The target is a bacterial DUF4145 domain-containing protein.

Target sequence: MISGIGYRKAIEFLVKDYLIFLNPENKEKILKQQLSPCINMLDNHNIKEIARRAAWLGNDETHYMRKWEDKDINDLKKLIEVTVYFIAMDVSAKKYLEEMK

Starting nanobody, numbered sequentially along the chain: DVQLVESGGGSVQAGGSLRLSCAASGKTLSEYAVGWFRQAPGKEREGVAAGLLDIGDTYYADSVKGRFTVSLDNAENTVYLQMNSLKPEDTALYYCAAVPFADGGRFSASSYEYWGQGTQVTVSS

All structures and effects described here are predictions from a structural model, unverified by experiment.

## Design 1

Nanobody Ala33, in CDR1, rests against target Trp56, while Phe101, in CDR3, lies on target Ser36, Ile39 and Arg52. What do Ala33 to Val and Phe101 to Ile do to binding?

Predicted binding suffers, and the starting nanobody remains the parent. The model cannot place the variant reliably; branched side chains may fit these surfaces poorly.

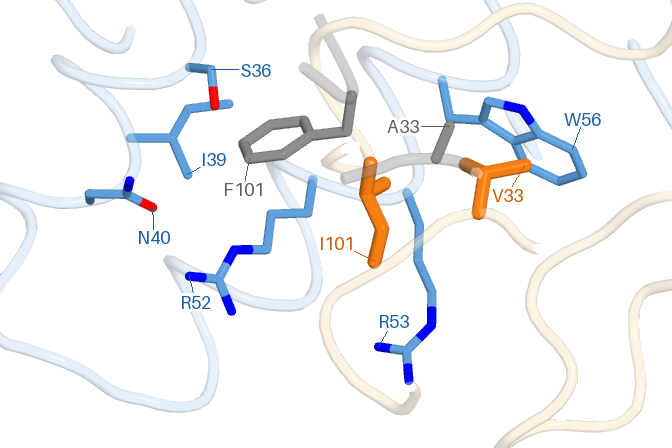
Phe101 to Ile and Ala33 to Val near target Ser36, Ile39 and Trp56, with old side chains gray, new ones orange and target residues blue. In every panel, a dashed line is a polar contact in that particular model; the text follows the consensus of the predictions, so the two can differ.

## Design 2

Glu31 hydrogen-bonds to target Asn40, Ala50 and Tyr59 in CDR2 touch target Trp56, and Phe107 has no steady partner. Would Glu31 to Lys, Ala50 to Gly, Tyr59 to Ile and Phe107 to Ile give a firmer hold?

No, a far weaker one is predicted, with no dependable pose. Shrinking two residues against target Trp56 may contribute.

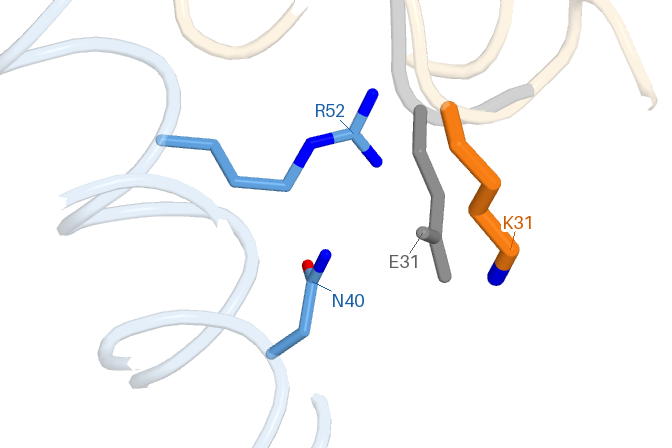
Glu31 to Lys, overlaid on the parent's pose, with target Asn40 and Arg52.

## Design 3

Ile55 contacts target Glu49 and Arg53, Phe101 covers target Ile39, and Tyr32 and Ser108 make no lasting contact. Will Tyr32 to His, Ile55 to Ala, Phe101 to Tyr and Ser108 to Asn bind worse?

Yes, worse in the model, which leaves the placement uncertain. Alanine may give up useful packing, but no substitution is isolated.

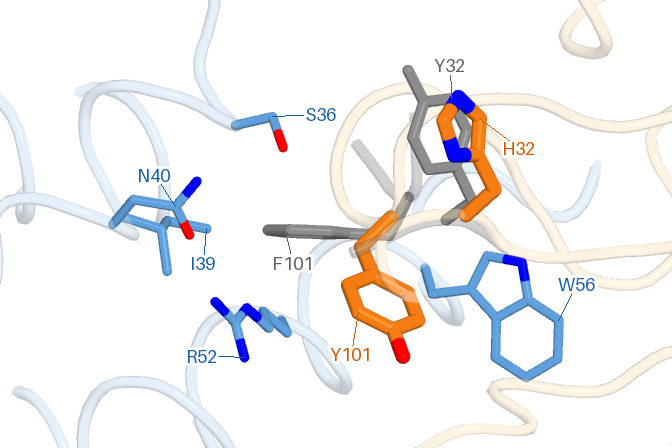
Phe101 to Tyr and Tyr32 to His near target Ser36, Asn40 and Arg52.

## Design 4

Ser30's backbone bonds to target Arg52, and Leu52 lies against target Arg52, Arg53 and Trp56. Pro100 grazes target Ser36, and Asp103 target Arg8, Gln34 and Asn59. Does binding rise after Ser30 to Arg, Leu52 to Ser, Pro100 to Val and Asp103 to Ala?

No, it is predicted to fall steeply. No reliable complex emerges, perhaps because serine cannot replace leucine's hydrophobic surface.

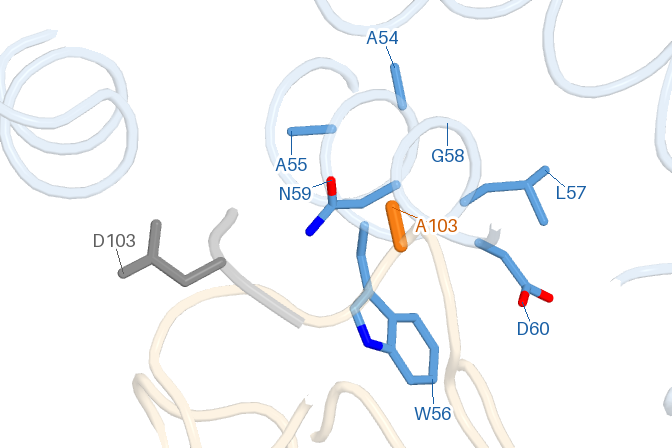
Asp103 to Ala, overlaid on the parent's pose, with target Trp56, Asn59 and Asp60.

## Design 5

Gly51 only brushes target Trp56, and Phe107 has no stable contact. Are Gly51 to Ala and Phe107 to Gln an improvement?

No, a predicted regression, with the pose in doubt. Such sparse contacts do not explain it.

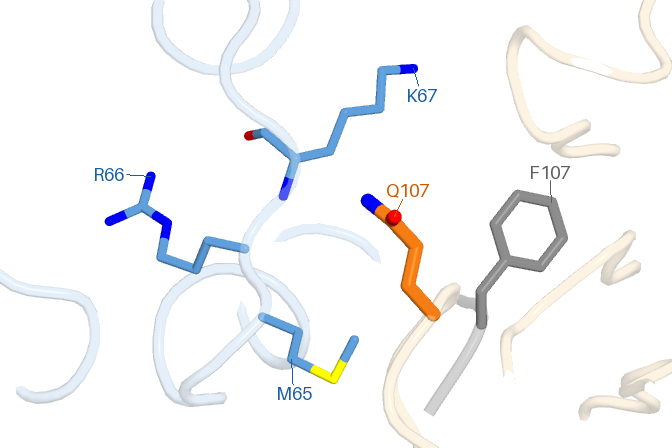
Phe107 to Gln with target Met65, Arg66 and Lys67.

## Design 6

Glu31 hydrogen-bonds to target Asn40, and Asp57 leans on target Arg53. How do Glu31 to Gln and Asp57 to Ser affect binding?

Predicted binding improves, and this design becomes the parent. Gln31 and Ser57 keep the same partners, so contacts leave the gain unexplained. Neutral side chains may simply cost less to pull out of water.

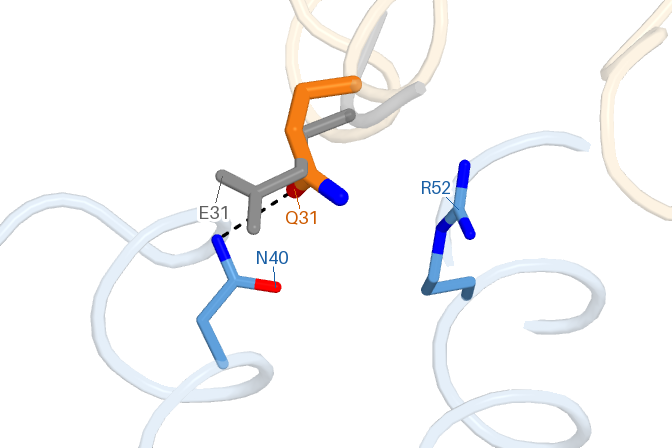
Glu31 to Gln with target Asn40 and Arg52.

## Design 7

Ala33 and the Gly105 backbone meet target Trp56, Asp103 skims target Gln34, and Arg106 forms salt bridges with target Asp60 and Asp72. Would Ala33 to Lys, Asp103 to Gly, Gly105 to Leu and Arg106 to Leu tighten the grip?

No, the modelled grip is much looser, and no pose is convincing. Leucine cannot form salt bridges, one plausible cost among several.

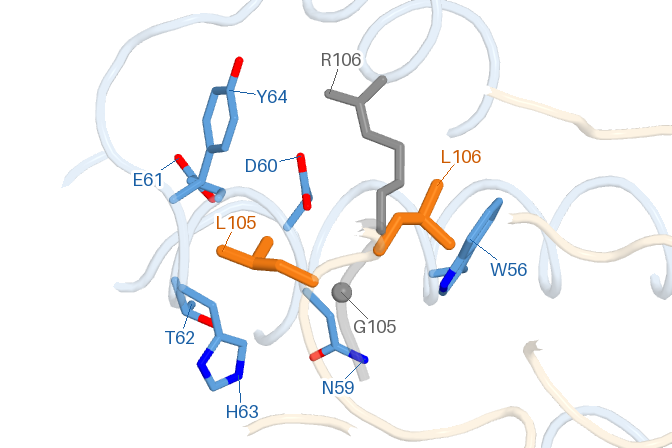
Arg106 to Leu and Gly105 to Leu, overlaid on the parent's pose, with target Trp56 and Asp60.

## Design 8

Ile55 touches target Glu49 and Arg53, and Phe101 sits on target Ser36, Ile39 and Arg52. Is a variant with Ile55 to Trp and Phe101 to Tyr going to bind worse?

Yes, it is expected to. Trp55 spreads over target Arg53, Trp56 and Leu57, and Tyr101 adds hydrogen bonds to target Asn40 and the Ser36 backbone. Other contacts shift, however: Ala50 leaves target Trp56, and Ala102 loses its bond to target Asn59. These losses may outweigh the gains.

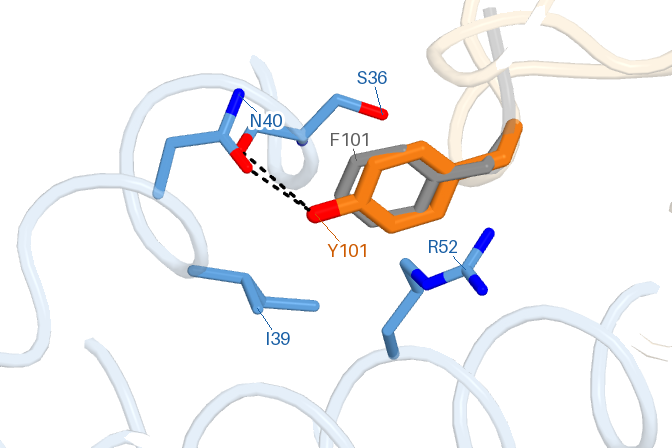
Phe101 to Tyr with target Ser36, Ile39, Asn40 and Arg52.

## Design 9

Ala50 and the Gly105 backbone contact target Trp56, Phe101 covers target Ile39, and Ser108 lacks a steady partner. Does binding rise with Ala50 to Thr, Phe101 to Tyr, Gly105 to Trp and Ser108 to Arg?

Yes, predicted binding rises, and all four carry into the new parent. Thr50 hardly meets the target, but Tyr101 again bonds to target Ser36 and Asn40. Trp105 lays its broad ring across target Ile5, Arg8, Asn59 and Asp60, and Arg108 forms a salt bridge with target Glu61. The enlarged CDR3 footprint probably helps, though credit cannot be divided.

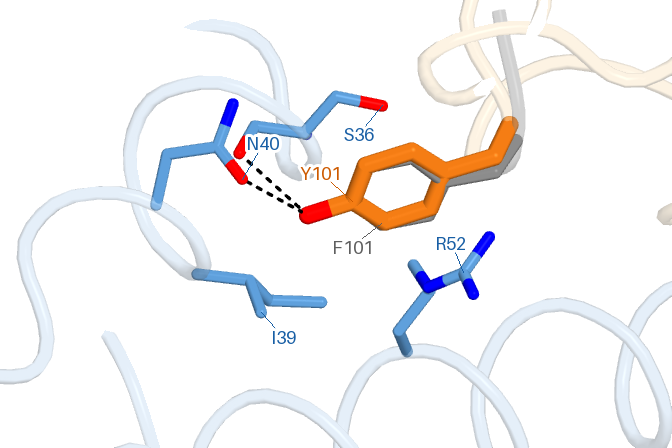
Phe101 to Tyr beside target Ser36, Ile39 and Asn40.

## Design 10

Thr50 grazes target Trp56, and Asp103 lightly touches target Arg8, Gln34, Leu35, Ser36 and Asn59. Do Thr50 to Val and Asp103 to Trp improve matters?

No, the model shows a severe regression and cannot settle on a pose. Position 103 may need something small and polar.

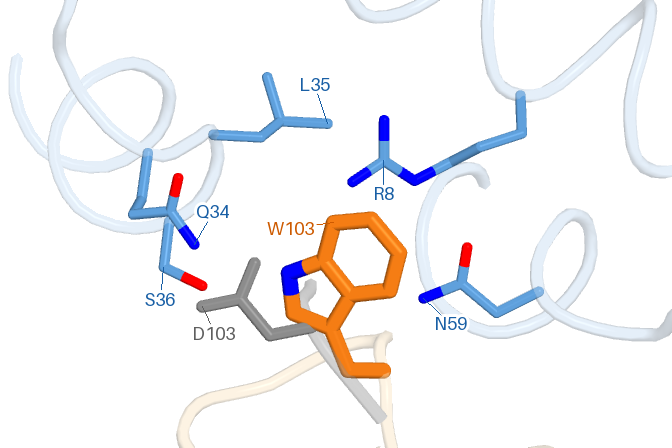
Asp103 to Trp, overlaid on the parent's pose, with target Arg8, Gln34 and Ser36.

## Design 11

Thr50 sits at the edge of target Trp56, while Trp105 spans target Ile5, Arg8, Asn59 and Asp60. What is the effect of Thr50 to Tyr with Trp105 to Ser?

Predicted binding suffers badly, and the placement is unreliable. Serine probably leaves that patch uncovered, and tyrosine may crowd position 50.

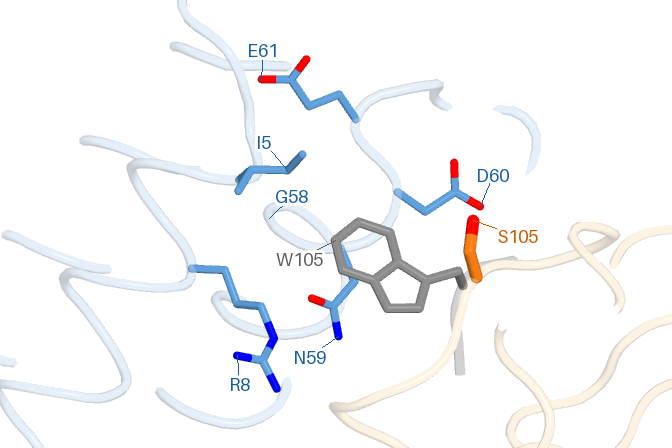
Trp105 to Ser with target Ile5, Arg8, Asn59 and Asp60.

## Design 12

Ile55 now touches only target Arg53, and Tyr112 brushes target Trp56. Would Ile55 to Trp and Tyr112 to Trp hold the target more firmly?

Yes, more firmly in the model, and both enter the parent. Trp55 covers target Arg53, Trp56 and Leu57, while Trp112 makes no steady contact. Asp103 also gains packing on target Gln34 and a bond to the target's Leu35 backbone. Trp55 had the same partners in design 8, so its value may depend on the accompanying residues.

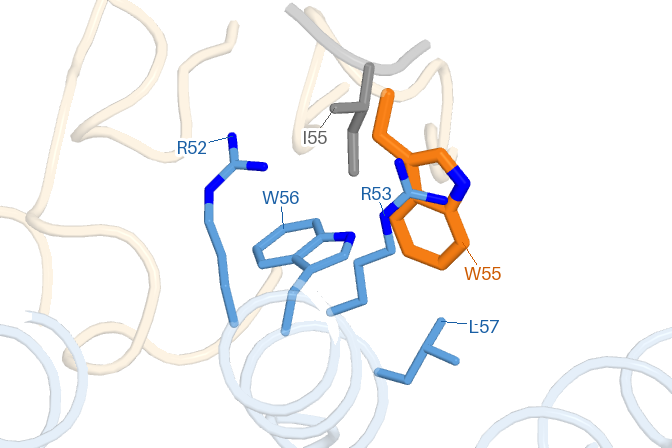
Ile55 to Trp with target Arg53, Trp56 and Leu57.

## Design 13

Ser30's backbone bonds to target Arg52; Tyr59 rests on target Trp56 and hydrogen-bonds to target Asp72. Will Ser30 to Tyr and Tyr59 to Arg bind worse?

Yes, far worse by prediction, without a trustworthy pose. Arginine could pair with an aspartate, but may not reproduce tyrosine's fit.

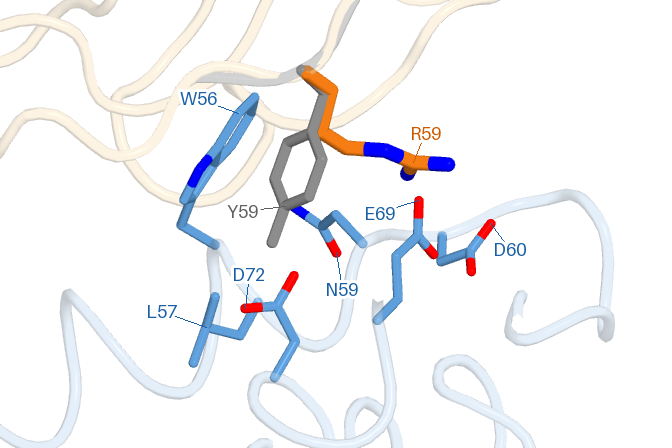
Tyr59 to Arg, overlaid on the parent's pose, with target Trp56 and Asp72.

## Design 14

Leu52 packs against target Arg52 and Trp56. Ser57 hydrogen-bonds to target Trp56, Tyr59 to target Asp72, and Tyr101 to target Ser36 and Asn40. Does binding rise after Leu52 to Thr, Ser57 to Asp, Tyr59 to Phe and Tyr101 to Gln?

No, computed binding falls sharply. Asp57 gains a salt bridge to target Arg53, but Thr52 loses target Arg52, Phe59 loses target Asp72, and Gln101 makes only glancing contact. Asp54 also loses its salt bridge to target Arg52 and sits near the like-charged target Glu49. One new ion pair apparently cannot repay all this.

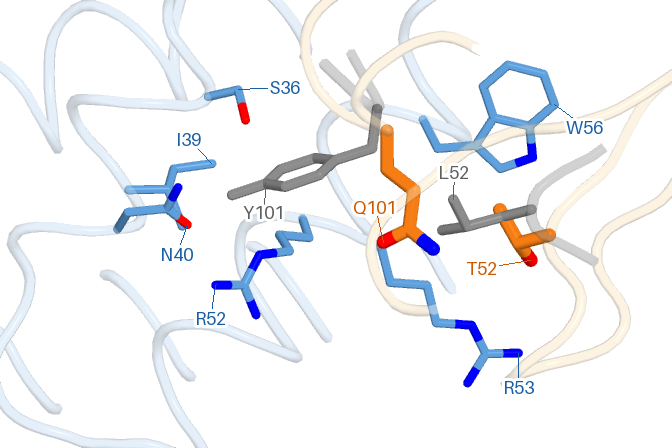
Tyr101 to Gln and Leu52 to Thr with target Ser36, Asn40, Arg52 and Trp56.

## Design 15

Ala33 touches target Trp56, Tyr101 bonds to target Asn40, and Trp105 covers target Ile5 through its ring. Ala102's backbone bonds to target Arg8, Ser36 and Asn59. Are Ala33 to Ile, Tyr101 to Ile, Ala102 to Trp and Trp105 to Tyr an improvement?

No, a large predicted regression, with no clear placement. A bulky residue at 102 may push that closely bonded backbone away.

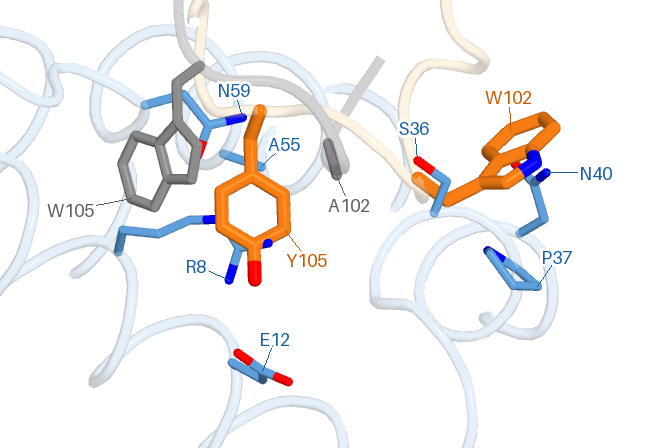
Trp105 to Tyr and Ala102 to Trp, overlaid on the parent's pose, with target Arg8, Ser36 and Asn59.

## Design 16

Ala33 and Leu52 both touch target Trp56; Pro100 skims target Ser36, and Phe107 target Glu61. How does binding respond to Ala33 to Ser, Leu52 to Met, Pro100 to Glu and Phe107 to Leu?

It suffers greatly in the model, and the pose is uncertain. Losing proline's rigidity may unsettle CDR3.

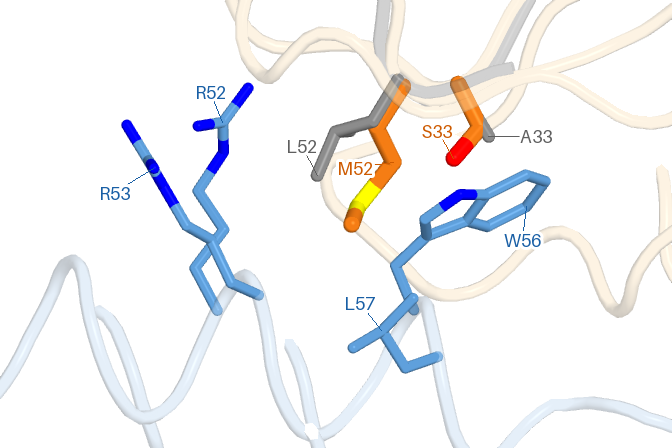
Leu52 to Met and Ala33 to Ser, overlaid on the parent's pose, with target Arg52 and Trp56.

## Design 17

Leu52 lies on target Arg52 and Trp56, and Asp103 hydrogen-bonds to target Leu35 and Ser36. Would Leu52 to Ala and Asp103 to His give a firmer hold?

No, a much weaker hold is expected, with no credible pose. Alanine offers less packing, and histidine probably cannot copy the carboxylate's bonds.

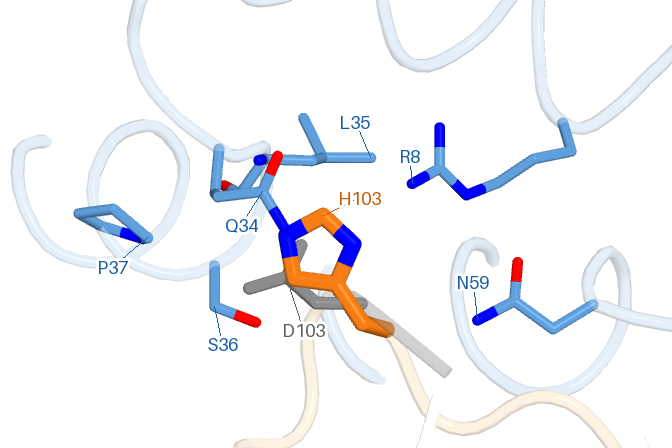
Asp103 to His, overlaid on the parent's pose, with target Gln34, Leu35 and Ser36.

## Design 18

Leu52 and Ser57 contact target Trp56, Arg106 forms a salt bridge with target Asp60, and Arg108 rests on target Glu61. Will Leu52 to Phe, Ser57 to Arg, Arg106 to Gln and Arg108 to Gln bind worse?

Yes, predicted binding is far worse. Phe52 keeps leucine's partners, and Arg57 pairs with target Asp72 and Asp75 but approaches the positive target Lys71. Both glutamines still hydrogen-bond to the target, yet the Asp60 salt bridge is gone. Positive charge may matter beside this acidic loop.

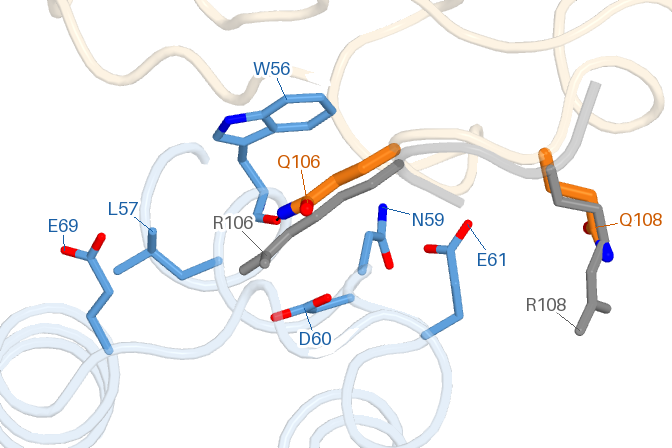
Arg106 to Gln and Arg108 to Gln with target Asn59, Asp60 and Glu61.

## Design 19

Gly51 grazes target Trp56, Leu52 and Tyr59 pack against it, and Ala102 nestles on target Leu35 and Ser36. Does binding rise with Gly51 to Ser, Leu52 to Thr, Tyr59 to Arg and Ala102 to Tyr?

No, it drops heavily in the model, which finds no reliable pose. Disturbed packing around target Trp56 and crowding at 102 could both contribute.

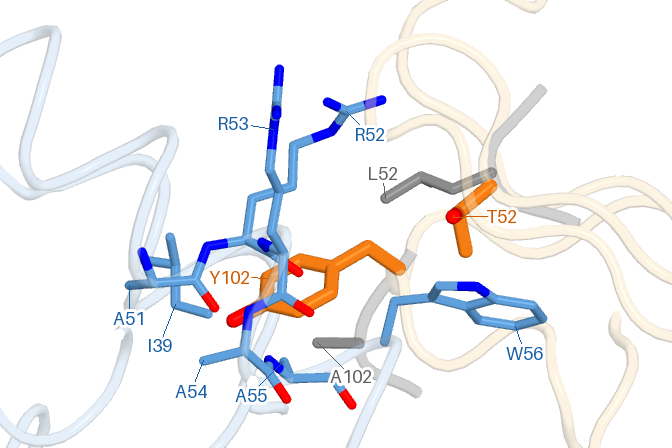
Ala102 to Tyr and Leu52 to Thr, overlaid on the parent's pose, with target Arg52, Ala55 and Trp56.

## What the target wants

Design 12 is the best overall, with a confident modelled interface and predicted binding far better than at the start. It carries Gln31, Thr50, Trp55, Ser57, Tyr101, Trp105, Arg108 and Trp112.

Final sequence: DVQLVESGGGSVQAGGSLRLSCAASGKTLSQYAVGWFRQAPGKEREGVATGLLDWGSTYYADSVKGRFTVSLDNAENTVYLQMNSLKPEDTALYYCAAVPYADGWRFRASSWEYWGQGTQVTVSS

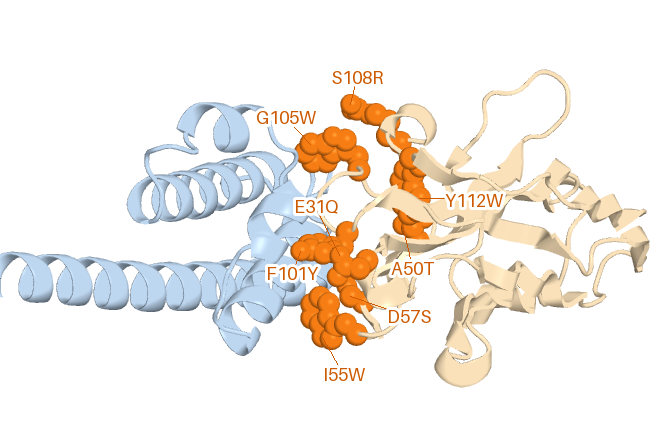
The final complex, target pale blue and binder pale orange, with side chains that differ from the start as orange spheres.

The predictions favor surrounding target Trp56 with a small Ala33, an aliphatic Leu52, a polar Ser57 and aromatic rings at 55 and 59, with Tyr59 also bonding to target Asp72. Nearby, Asp54 pairs with target Arg52, and Gln31 bonds to target Asn40.

In CDR3 they favor tyrosine at 101 to combine packing with hydrogen bonds, then a small Ala102 and polar Asp103 against target Leu35 and Ser36. Tryptophan at 105 covers target Ile5 and Arg8, and arginines at 106 and 108 face target Asp60 and Glu61.

They disfavor replacing Ala33 or Leu52, adding bulk at 102 or 103, putting arginine at 59 and removing the charge at 106. Because substitutions always came in groups, each preference is an inference about combinations.